Nanobody mutations against a bacterial DjlA-type domain

The target is a bacterial protein containing a co-chaperone DjlA N-terminal domain, and the sequence here may be just one domain of it. Its binding site is mostly helical, with nearby loops contributing.

Target sequence: MFRLKAKKDETKVILNATCLLLKVAEADQTITTDEIKITKEIISDFFDVDSDKIDLVIKNAKEANQVSTDLFESGSVLNDYFSIQDKIDFILSIYEVAYIDNNFDFLERHVITQILNIFNLDKNKIKKINKQFGNKLL

The binder is a nanobody (VHH) of 115 residues, starting as: QVQLQESGGGLVQAGGSLRLSCAVSGITISNYDMYWYRQAPGKQRELVAIISITDVAYYADSAKGRFTISRDNTKNTVYLQMDNLKPEDTAVYYCNAFTPNGEYWGQGTQVTVSS

Numbering runs sequentially along each chain rather than following an antibody scheme. All structures and effects on binding described here are computed, and none is measured in a laboratory. Each round mutates the nanobody and compares it with the running best, initially the starting design.

Round 1. What does Tyr58His + Thr99Ser, in CDR2 and CDR3, do to binding?

Prediction: Computed binding goes down sharply, and the model cannot place the nanobody reliably. In the starting design, Tyr58 lies against the target's Phe106, Arg109 and Leu138, and hydrogen-bonds to Arg109 and the Leu137 backbone. Thr99 only grazes the target's Phe72. Histidine is shorter and more polar than tyrosine, but neither mutation can be blamed individually. Both are dropped.

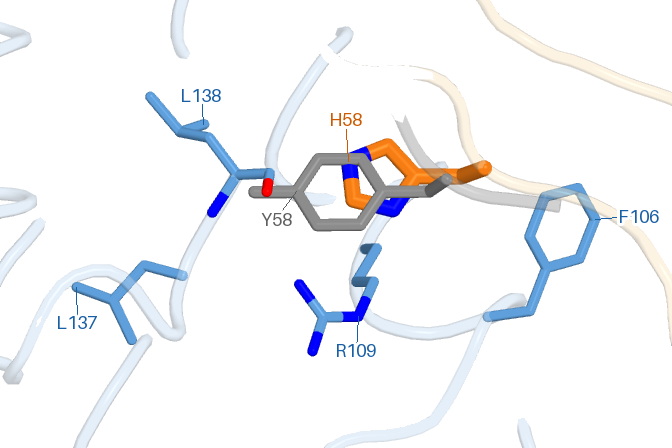
Tyr58His is shown near the target's Phe106, Arg109, Leu137 and Leu138, with the old side chain gray, the new one orange and target residues blue. These views use one predicted model apiece and draw its polar contacts as dashes; the text follows the consensus of the predictions, so the two can differ.

Round 2. How does the design respond to Ile53Val in CDR2?

Prediction: Computed binding goes down steeply, leaving no dependable pose. Ile53 rests on the target's Lys123 and Ile126. Valine is only one carbon smaller, so this hydrophobic contact may depend on a close fit. Ile53 stays.

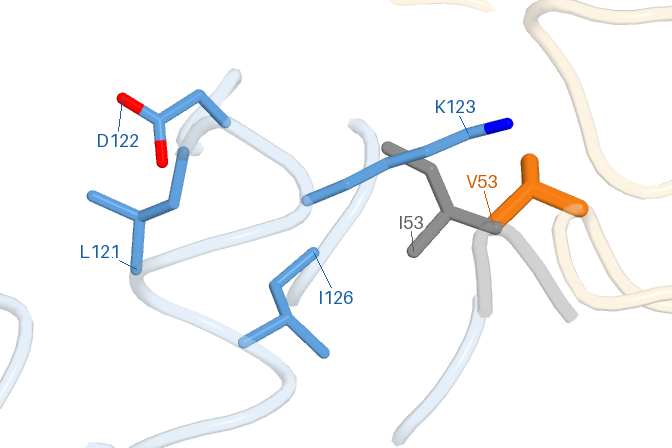
Ile53Val is shown with the target's Leu121, Asp122, Lys123 and Ile126.

Round 3. What follows from Tyr35His in CDR1?

Prediction: Computed binding goes a long way down, and the complex becomes uncertain. Tyr35 presses against the target's His110 and Thr113, with hydrogen bonds to Thr113, Asn117 and the Gln114 backbone. Histidine can also form hydrogen bonds, but probably lacks the reach to maintain this network. Tyr35 is retained.

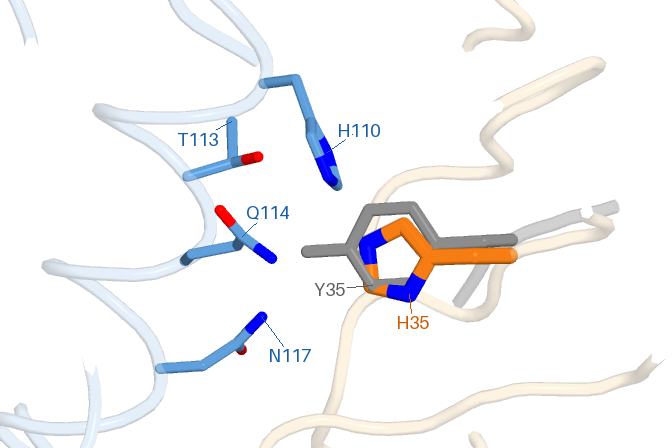
Tyr35His appears beside the target's His110, Thr113, Gln114 and Asn117.

Round 4. How does Tyr32Val + Ile53Trp, in CDR1 and CDR2, fare?

Prediction: The pair sends computed binding far down, with no trustworthy placement. Valine replaces the ring that touches the target's Asn117, while tryptophan puts a much larger group where Ile53 meets the target's Lys123 and Ile126. Lost contact, crowding or both could be responsible. Neither mutation is kept.

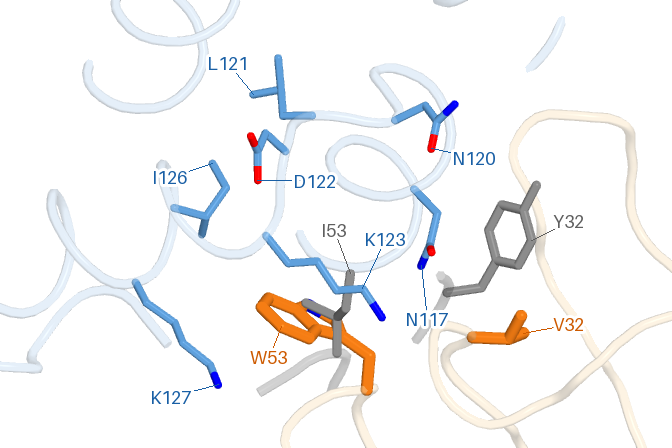
Tyr32Val + Ile53Trp is shown with the target's Asn117, Asn120, Lys123 and Ile126 among the surrounding residues.

Round 5. What is the effect of Pro100Asn in CDR3?

Prediction: Computed binding holds about level. Pro100 contacts the target's Asn117, Ile118 and Asn120, and asparagine keeps the Ile118 and Asn120 contacts. Elsewhere, Ile53 picks up the target's Asp122 and Tyr58 loses its Leu138 contact. The loop apparently does not need proline's rigidity, but the running best is unchanged.

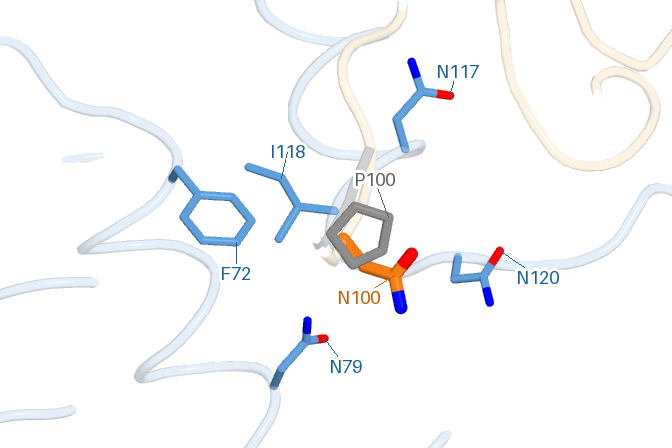
Pro100Asn is drawn near the target's Phe72, Asn79, Asn117, Ile118 and Asn120.

Round 6. What happens with Tyr58Ser in CDR2?

Prediction: There is little change in computed binding. Serine still touches the target's Phe106, but gives up tyrosine's contacts with Arg109 and Leu138 and its hydrogen bonds. The contacts do not explain why this costs so little. The ring is evidently dispensable here, so its loss alone is unlikely to account for round 1. The running best keeps Tyr58.

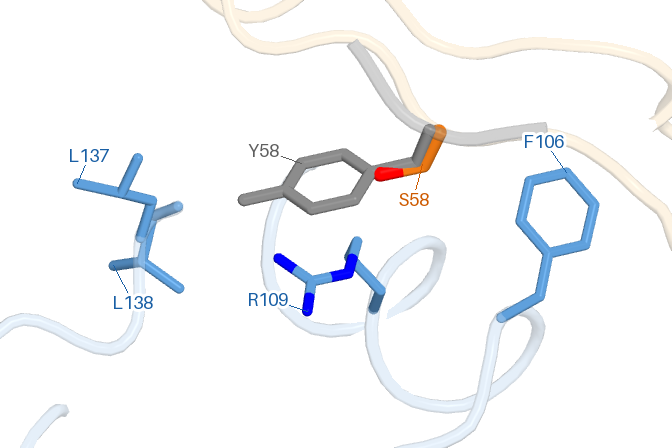
Tyr58Ser is shown with the target's Phe106, Arg109, Leu137 and Leu138.

Round 7. Where does Phe98Ile in CDR3 take the design?

Prediction: Computed binding goes up. Like phenylalanine, isoleucine contacts the target's Phe72, Gln114 and Ile118 and makes a backbone hydrogen bond to Asn117, but it also nestles against Asn117. Meanwhile, Pro100 loses touch with the target's Asn117 and Ile118, and Ile53 gains Asp122. A compact, branched hydrophobic side chain may fit this partly nonpolar patch better than a flat ring. Phe98Ile joins the running best.

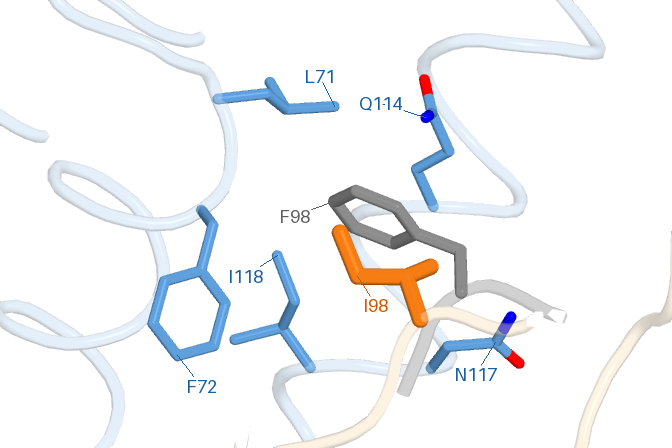
Phe98Ile appears among the target's Leu71, Phe72, Gln114, Asn117 and Ile118.

Round 8. What comes of Thr54Trp + Tyr58Arg, both in CDR2?

Prediction: Computed binding goes down heavily, and no convincing complex emerges. In the running best, Thr54 touches the target's Lys127, while Tyr58 lies on Phe106 and Arg109 and hydrogen-bonds to the latter. Arg58 could be repelled by the target's Arg109, and Trp54 could be too bulky, but the pair does not separate these possibilities. Both are discarded.

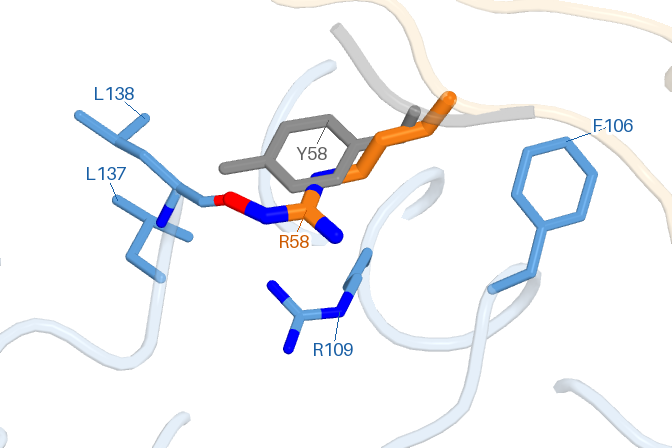
Tyr58Arg is drawn with the target's Phe106, Arg109, Leu137 and Leu138.

Round 9. How does Ile53Tyr in CDR2 compare?

Prediction: Computed binding goes down. Tyrosine keeps isoleucine's contacts with the target's Lys123 and Ile126 but loses Asp122. Since the smaller valine also does poorly, as does the pair containing tryptophan, this spot seems to select for isoleucine's shape rather than sheer size. Ile53 remains.

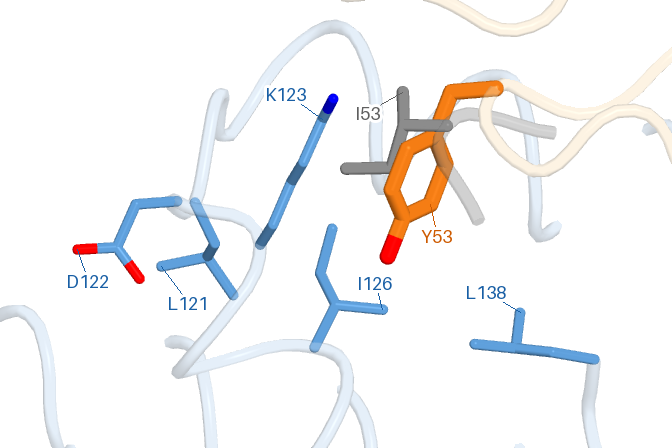
Ile53Tyr is shown near the target's Asp122, Lys123, Ile126 and Leu138.

Round 10. What does Ile50Glu + Gly102Arg, in CDR2 and CDR3, bring?

Prediction: Down goes computed binding, by a wide margin, and the pose is unresolved. Ile50 sits against the target's Phe106 and His110, whereas Gly102 just brushes the target's Phe72. Burying glutamate against those rings could be costly, and replacing glycine with arginine could disturb CDR3. Their separate effects are unknown, and neither is carried forward.

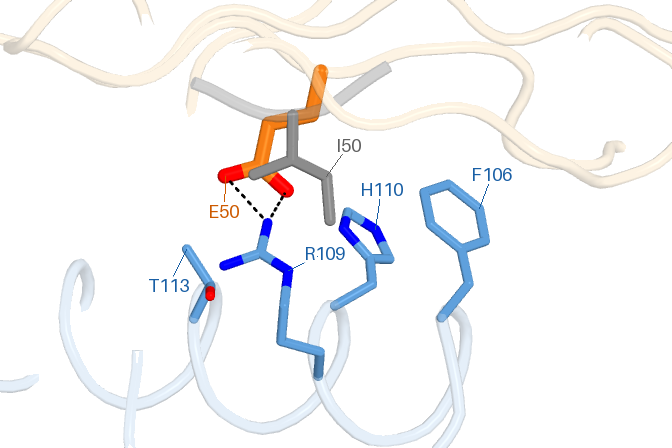
Ile50Glu appears beside the target's Phe106, Arg109, His110 and Thr113.

Round 11. What results from Asp33Asn + Thr54Val, in CDR1 and CDR2?

Prediction: The pair makes computed binding go up. Asn33 keeps aspartate's contact with the target's Thr113 and its backbone hydrogen bond to Asn117, adding hydrogen bonds to Asn117 and the Thr113 backbone. Val54 keeps threonine's contact with the target's Lys127 and also reaches Leu138. That same target leucine gains a contact from Ile53 and, at its backbone, a hydrogen bond from Tyr58. Tyr35 loses its hydrogen bond to the target's Asn117, and Ile53 leaves Asp122.

Both mutations preserve size, one removing a charge and the other swapping a hydroxyl for a methyl. A neutral amide may suit the polar helix face, and valine the greasy Leu138, though neither can claim the gain alone. Both enter the running best.

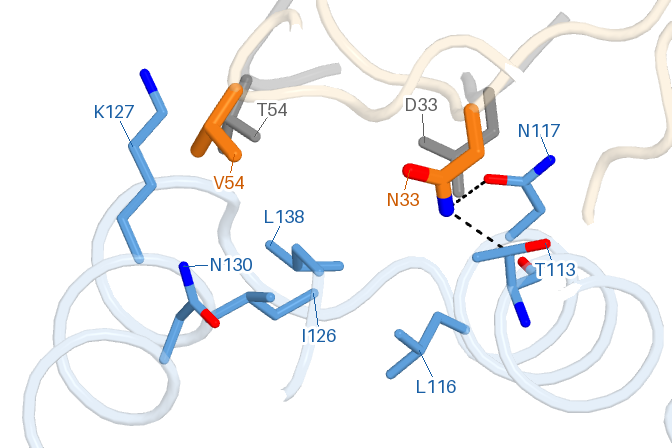
Asp33Asn + Thr54Val is shown with target residues including Thr113, Asn117, Lys127 and Leu138.

Round 12. What difference does Asn33Ser in CDR1 make?

Prediction: Computed binding stays much the same. Serine keeps the contact with the target's Thr113 and the backbone hydrogen bond to Asn117, but loses asparagine's added hydrogen bonds. Those bonds therefore seem unlikely to be the main source of the previous gain. Asn33 stays in the running best.

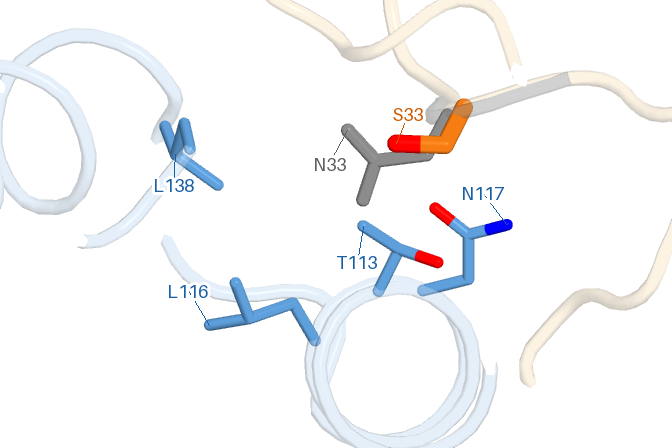
Asn33Ser is drawn with the target's Thr113, Leu116, Asn117 and Leu138.

Round 13. How does Ser52Asn in CDR2 play out?

Prediction: No real shift appears in computed binding. Ser52 rests on the target's Leu138, which asparagine only skims, and Ile53 and Tyr58 also stop packing there. These contacts with the target's last residue appear to matter little. Ser52 is kept.

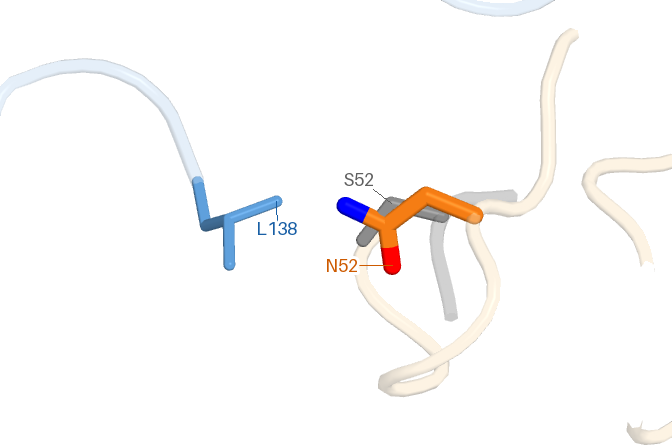
Ser52Asn is shown next to the target's Leu138.

Round 14. What is the outcome of Tyr32Asp + Tyr58Asn, in CDR1 and CDR2?

Prediction: With this pair, computed binding goes down. Asp32 hardly reaches the target's Asn117, against which tyrosine lies. Asn58 keeps the contacts with the target's Phe106 and Arg109, including the Arg109 hydrogen bond, but loses Leu138. Tyr35 regains its hydrogen bond to the target's Asn117, and Val56 contacts Leu138. The earlier tolerance of Ser58 casts suspicion on Asp32, although it is not tested alone. Both tyrosines remain.

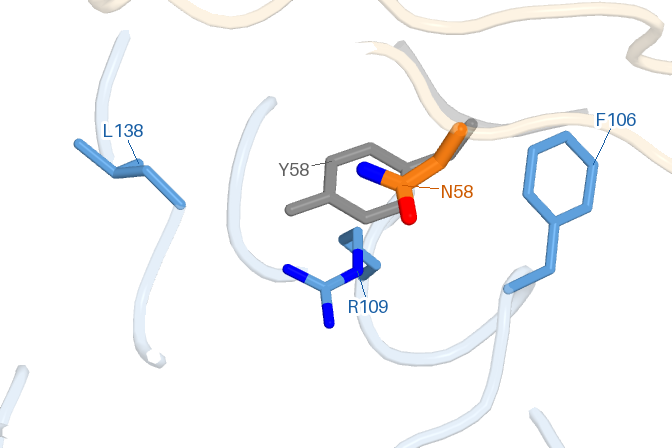
Tyr58Asn appears with the target's Phe106, Arg109 and Leu138.

Round 15. What does Pro100Tyr in CDR3 do?

Prediction: Computed binding is essentially unmoved. Proline and tyrosine each touch the target's Asn120, and the large ring finds no new partner. Together with the asparagine result, this suggests a permissive position. Pro100 is retained.

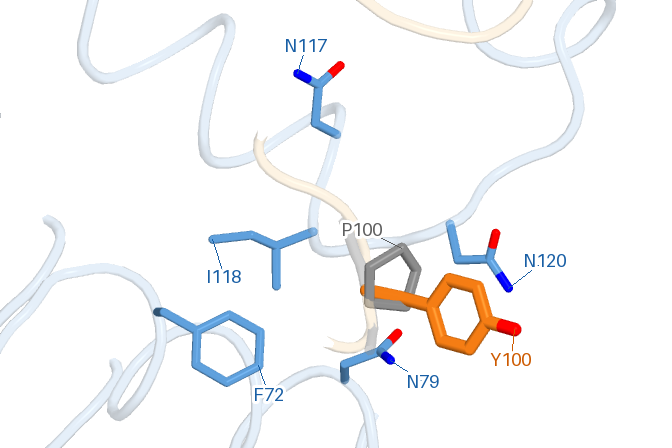
Pro100Tyr is shown near the target's Phe72, Asn79, Asn117, Ile118 and Asn120.

The best design overall comes from round 11 and carries Asp33Asn + Thr54Val + Phe98Ile. Its computed binding is far above that of the start, and its interface is modelled with confidence.

Final sequence: QVQLQESGGGLVQAGGSLRLSCAVSGITISNYNMYWYRQAPGKQRELVAIISIVDVAYYADSAKGRFTISRDNTKNTVYLQMDNLKPEDTAVYYCNAITPNGEYWGQGTQVTVSS

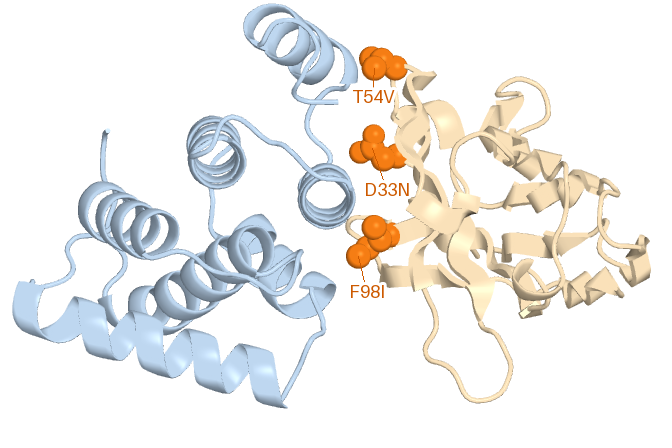
The final complex has the target in pale blue and the nanobody in pale orange, with side chains that differ from the start as orange spheres.

For this target, the predictions favor tyrosine at nanobody position 35, hydrogen-bonding to the target's Thr113 and Gln114, flanked by well-fitted hydrophobic side chains. These are isoleucine at 98, against the target's Phe72 and Ile118, and isoleucine at 53, against its Lys123 and Ile126. A small neutral polar residue at 33, asparagine or serine, is favored in combination with valine at 54. The nanobody's Tyr37, Leu47, Ile50 and Ala60 cover the target's Phe106 and His110 patch, though none is tested alone.

The predictions leave more freedom at nanobody positions 52 and 100, and allow serine as well as tyrosine at 58. They argue against histidine at 35 and valine or tyrosine at 53. On the weaker evidence of paired mutations, they also discourage replacing Tyr32, placing a charge at 50, tryptophan at 53 or 54, and arginine at 58 facing the target's Arg109.